A phenylalanine on a loop of brain fatty acid-binding protein marks this site, alongside a helical patch and a stretch rich in charged residues. The binder is a nanobody, and residues are numbered sequentially along each chain, not by an antibody scheme. All structures, and all judgments of whether a swap strengthens, weakens or preserves binding, are computed rather than measured.

Target sequence: MVDAFCATWKLTDSQNFDEYMKALGVGFATRQVGNVTKPTVIISQEGGKVVIRTQCTFKNTEINFQLGEEFEETSIDDRNCKSVVRLDGDKLIHVQKWDGKETNCTREIKDGKMVVTLTFGDIVAVRCYEKA

Starting nanobody: EVQLLESGGGEVQPGGSLRLSCAASGFTFSTAIMSWYRQAPGKQREWVSHILPDGITLYAESVKGRFTISRDNAKNTLYLQMSSLRAEDTAVYYCARLESGDRGDYYVWGQGTLVTVKP

Round 1 swaps Asp105 to Met in the binder's CDR3. The aspartate rests against target Gly27 and Ala29, and hydrogen-bonds to Thr30 and the backbone of Phe28, Ala29 and Thr30. The swap is predicted to impair binding severely, and no reliable pose emerges. A carboxylate suits the exposed backbone amides at the start of a helix, and methionine probably cannot replace that cap.

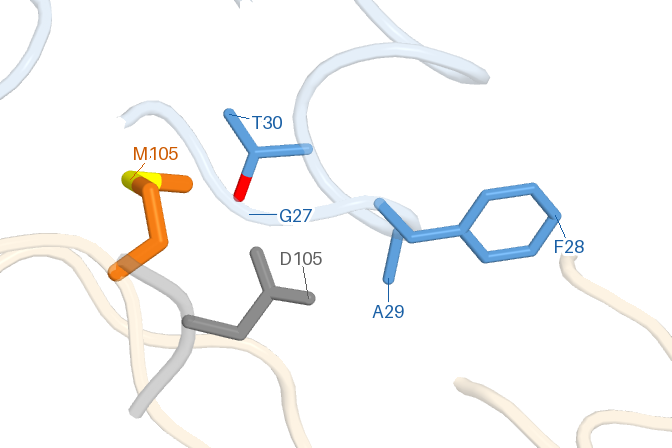
Asp105 to Met laid onto the earlier pose, with the old side chain gray, the new one orange, and target Gly27, Phe28, Ala29 and Thr30 blue. The close-ups each come from a single predicted structure, whose polar contacts are dashed; only those that persist from model to model count as bonds in the text.

Round 2 changes Pro53 to His in CDR2, where the proline lies against target Thr57 and Phe58. This variant is predicted to bind more weakly. Its placement is uncertain, but the compact proline may fit this target loop better than a larger, polar ring.

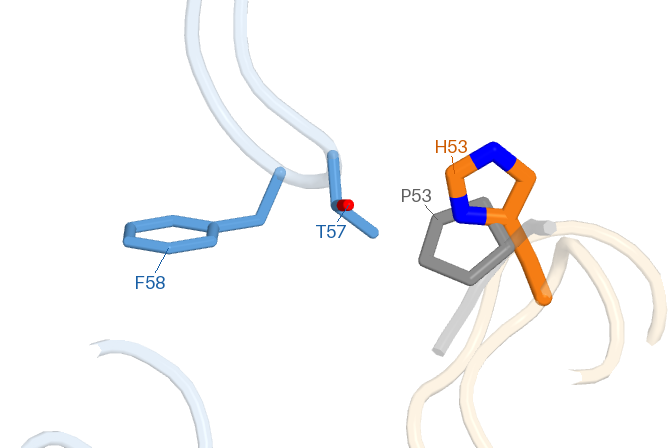
Pro53 to His, beside target Thr57 and Phe58.

Round 3 tries Asp105 to Leu, replacing the binder's hydrogen-bonding partner for target Phe28, Ala29 and Thr30. Leucine is predicted to destabilize the complex greatly. The nanobody finds no convincing position, which suggests that a branched shape like aspartate's is of little use without its oxygens.

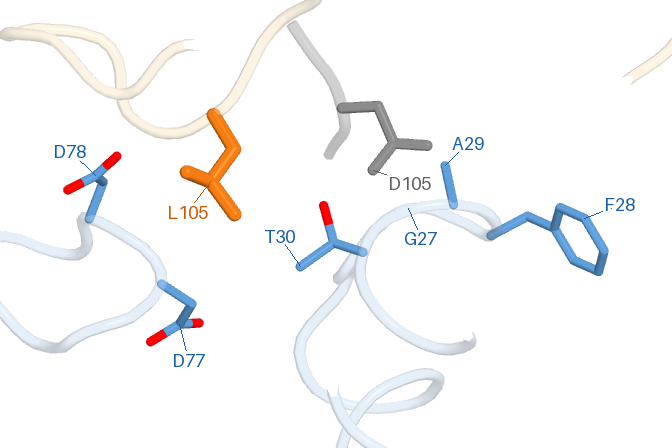
Asp105 to Leu laid onto the earlier pose, with target Gly27, Phe28, Ala29, Thr30, Asp77 and Asp78.

Round 4 swaps Ser100 to Val in CDR3. The serine only grazes target Lys59, Ile76 and Asp78. The change is predicted to improve binding and is carried forward. Valine settles against target Phe58, and covering part of that aromatic ring with a nonpolar side chain is the likely benefit.

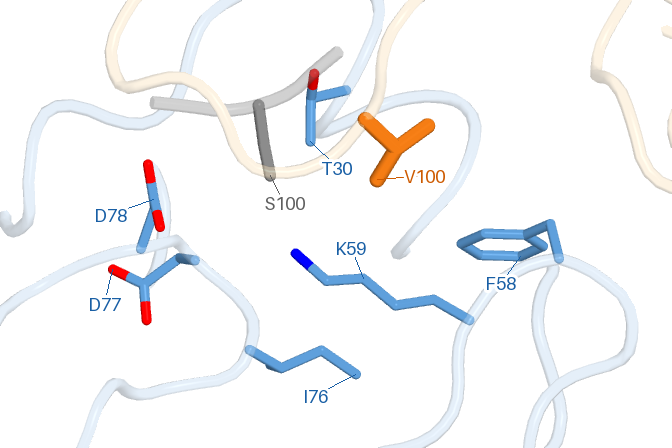
Ser100 to Val, among target Thr30, Phe58, Lys59, Ile76, Asp77 and Asp78.

Round 5 takes Asp54 to Gln, at a CDR2 position touching target Thr57. The swap is predicted to diminish binding relative to the best design so far. Glutamine still touches Thr57, so the contacts do not explain the loss.

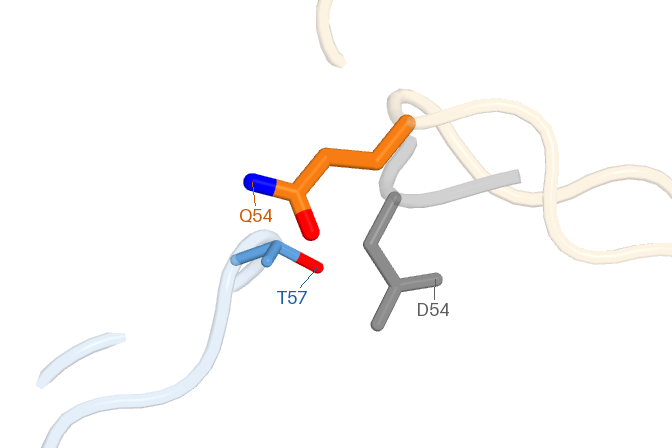
Asp54 to Gln, next to target Thr57.

Round 6 changes the binder's Leu58 to Ser. This CDR2 leucine leans on Gln32 and Val36 of the target helix. The variant is predicted to bind far more weakly and has no dependable pose. Serine is probably too small and polar to cover the same surface.

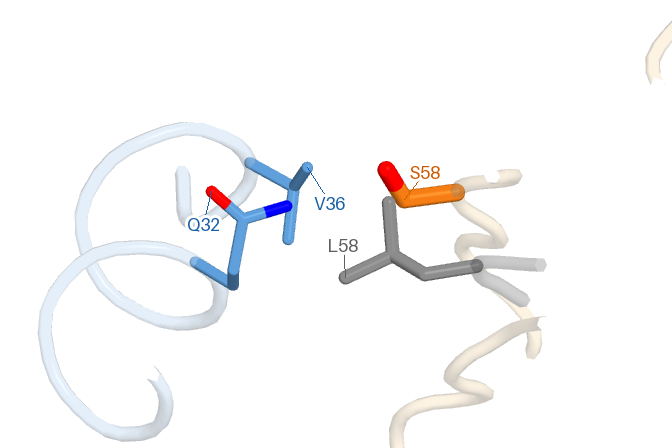
Leu58 to Ser, facing target Gln32 and Val36.

Round 7 swaps Arg103 to Pro in CDR3. The arginine hydrogen-bonds to the backbone of target Leu24, shares a backbone hydrogen bond with Gly27, forms a salt bridge with Asp77 and lies against the like-charged Arg79. The swap is predicted to be neutral, and arginine stays. Proline merely brushes target Gly25, Val26 and Gly27. Perhaps repulsion from Arg79 offsets the arginine's favorable contacts, or proline compensates by stiffening the loop.

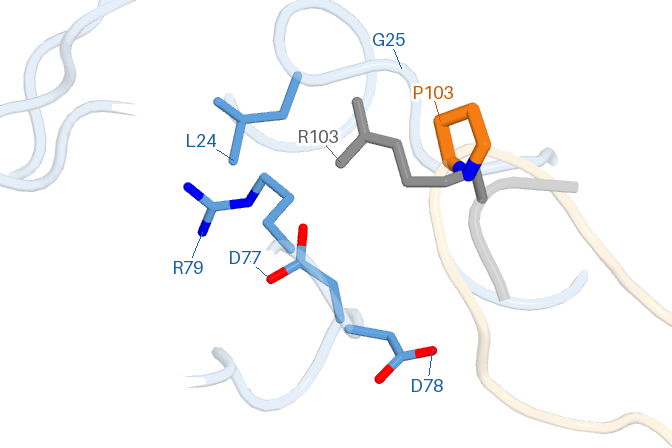
Arg103 to Pro, with target Leu24, Gly25, Asp77, Asp78 and Arg79.

Round 8 tries Leu58 to Gln, at the binder's contact with target Gln32 and Val36. Glutamine is predicted to be deleterious, and the complex cannot be modelled with confidence. It offers more length than serine, but its amide is presumably a poor partner for Val36.

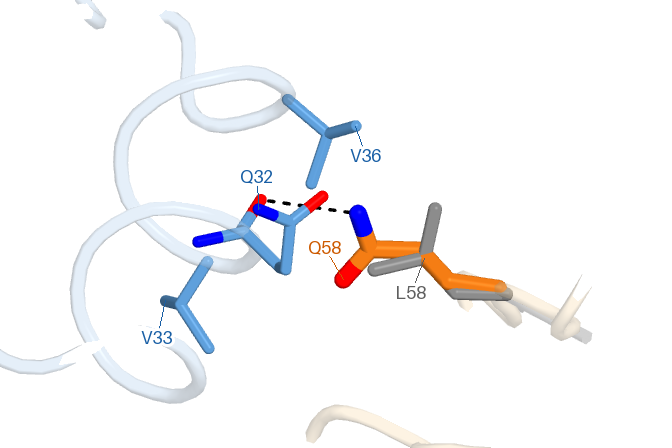
Leu58 to Gln, near target Gln32, Val33 and Val36.

Round 9 changes Asp102 to Arg in CDR3, where the aspartate sits close to another negative charge, target Asp78. The reversal is predicted to boost binding and joins Val100 in the best design so far. Arg102 makes only glancing contact with target Asp77 and Asp78, while binder Arg103 loses its salt bridge to Asp77. Relief of repulsion therefore seems a likelier cause than any new pairing.

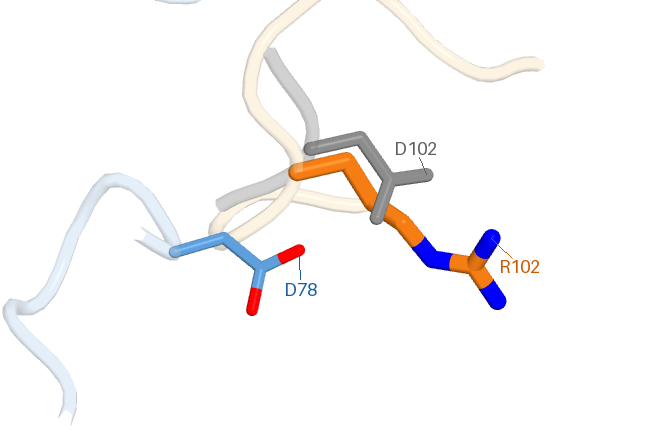
Asp102 to Arg, beside target Asp78.

Round 10 swaps the binder's Asp54 to Leu, at its contact with target Thr57. This is predicted to diminish binding sharply. Leucine keeps the contact, as glutamine does, so again the cause is not visible there. One possibility is that the turn between binder Pro53 and Gly55 prefers a short, polar residue.

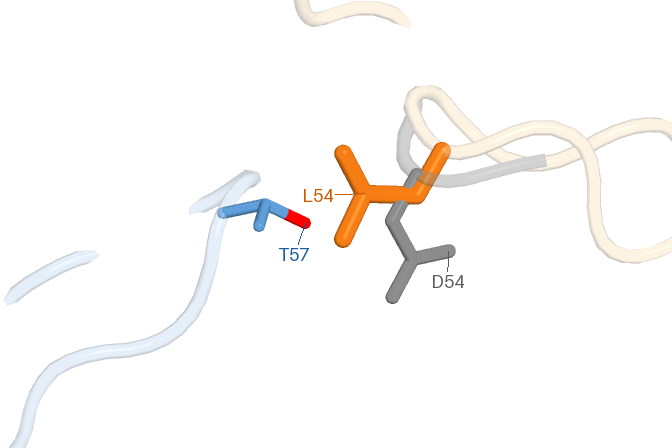
Asp54 to Leu, next to target Thr57.

Round 11 takes the binder's Arg103 to Lys. In the best design so far, the arginine lies along target Asp78 and Arg79. Binding is predicted to stay about the same, and the swap is not kept. Lysine touches Asp78 and hydrogen-bonds to it through its own backbone. With proline also tolerated, this position seems to depend little on its side chain.

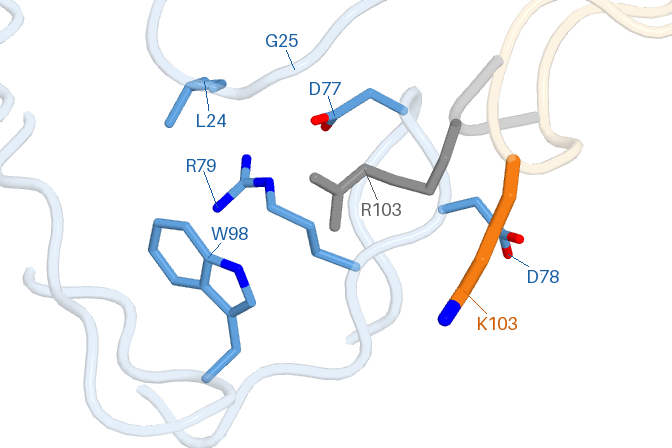
Arg103 to Lys, with target Leu24, Gly25, Asp77, Asp78, Arg79 and Trp98.

Round 12 changes the binder's Val100 to Phe, where valine meets target Phe58. The predicted effect on binding is negligible, so valine remains. The ring reaches target Thr30, Val33, Phe58 and Ile76, but binder His50 loses its hydrogen bond and packing with target Gln32. The gain in one place may cancel the loss in the other.

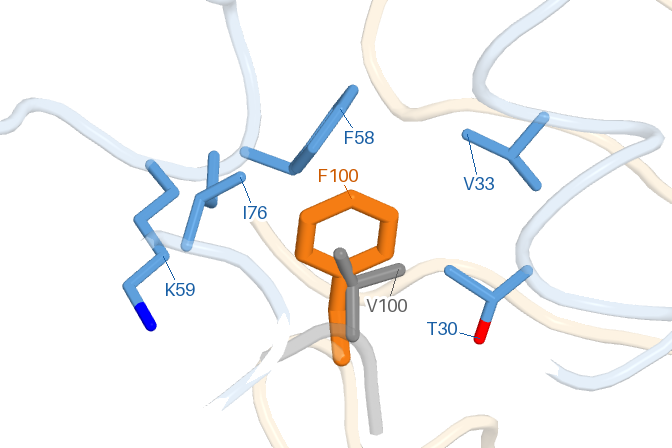
Val100 to Phe, among target Thr30, Val33, Phe58, Lys59 and Ile76.

Round 13 swaps Asp105 to Thr, at the binder residue capping the backbone of target Phe28, Ala29 and Thr30. The variant is predicted to bind much more weakly. Threonine hardly reaches Thr30. Binder Leu98 and Tyr107 come away from target Ala29, and binder His50 stops packing against target Gln32, although the backbone of binder Val100 gains a hydrogen bond to target Lys59. A lone hydroxyl apparently cannot hold the loop as the carboxylate does.

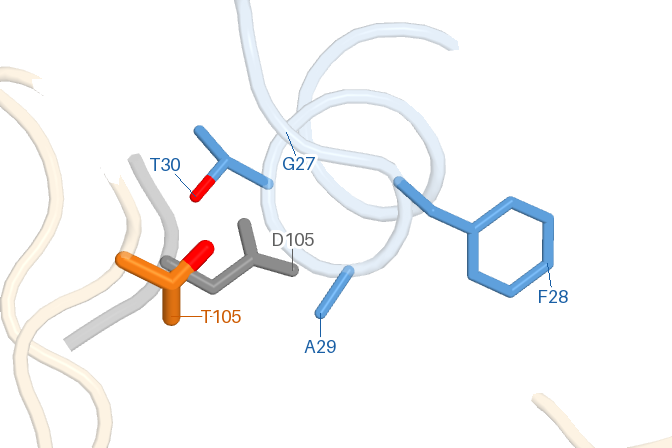
Asp105 to Thr, with target Gly27, Phe28, Ala29 and Thr30.

Round 14 tries Leu58 to His, where the binder covers target Gln32 and Val36. Histidine is predicted to be strongly deleterious, and no trustworthy pose results. Taken with serine and glutamine, this suggests that the patch needs a nonpolar side chain and that bulk alone is not enough.

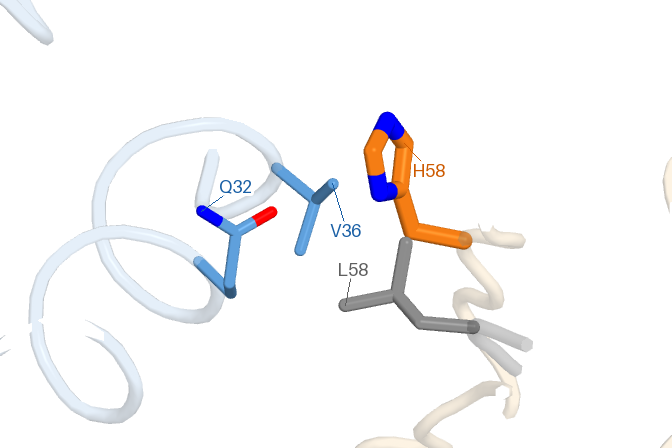
Leu58 to His, facing target Gln32 and Val36.

Round 15 changes Tyr107 to Phe in CDR3, where the tyrosine rests on target Ala29. The swap is predicted to stabilize the complex and is kept. Phenylalanine touches the same alanine, so the contacts leave the gain unexplained. Removing the hydroxyl may spare the cost of partly burying a polar group.

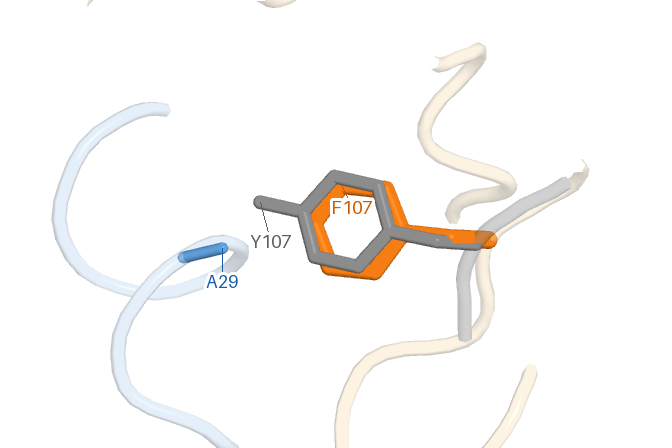
Tyr107 to Phe, beside target Ala29.

Round 16 swaps Leu98 to Tyr, at another CDR3 position touching target Ala29. Tyrosine is predicted to impair binding greatly. It contacts and hydrogen-bonds to target Thr30, and other contacts rearrange. Binder His50 trades target Gln32 for the backbone of Ala29, and binder Pro53 leaves target Thr57. Binder Trp47 and Val100 pick up target Phe28 and Lys59, respectively. The larger ring probably pushes the nanobody into a less favorable fit.

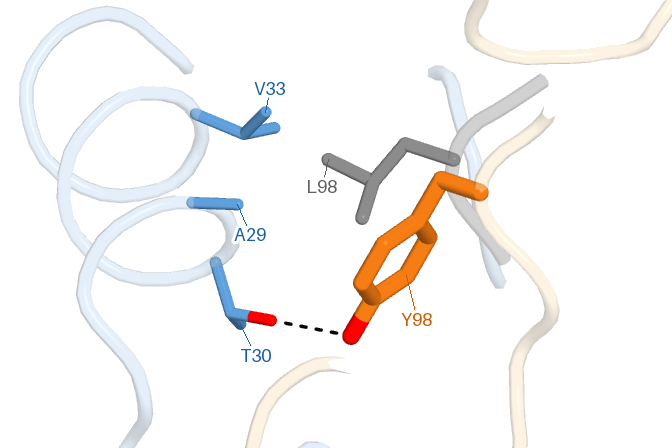
Leu98 to Tyr, near target Ala29, Thr30 and Val33.

The best design overall carries Ser100 to Val, Asp102 to Arg and Tyr107 to Phe. It is predicted to bind far more tightly than the starting nanobody, and its interface is modelled with confidence. The salt bridge from binder Arg103 to target Asp77 is present again in this model.

Final nanobody: EVQLLESGGGEVQPGGSLRLSCAASGFTFSTAIMSWYRQAPGKQREWVSHILPDGITLYAESVKGRFTISRDNAKNTLYLQMSSLRAEDTAVYYCARLEVGRRGDYFVWGQGTLVTVKP

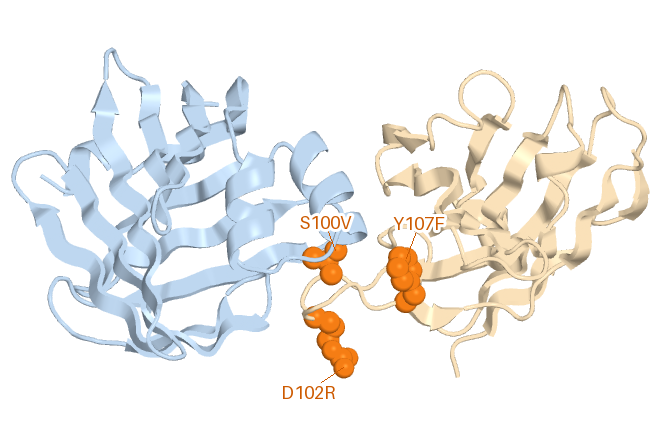
The whole final complex, with the target pale blue, the binder pale orange and the changed side chains Val100, Arg102 and Phe107 as orange spheres.

The predictions favor a binder that holds the target helix at two points: Asp105 caps the backbone of target Phe28 to Thr30, and Leu58 covers target Gln32 and Val36. Nonpolar side chains fill in around them, with binder Leu98 and Phe107 on target Ala29, and binder Pro53 and Val100 on target Phe58. Binder Asp54 is preferred beside target Thr57, for reasons that remain unclear. Binder Ile33, Trp47, His50, Leu52 and Ile56 also line the helix, but no swap tests them.

The predictions argue against replacing the binder's carboxylate at 105 or 54, putting a polar residue at 58, or introducing histidine at 53 or tyrosine at 98. At 102, close to target Asp78, they prefer arginine to a negative charge. Binder position 103 tolerates both lysine and proline, and a larger ring at 100 adds contacts with no predicted gain in binding.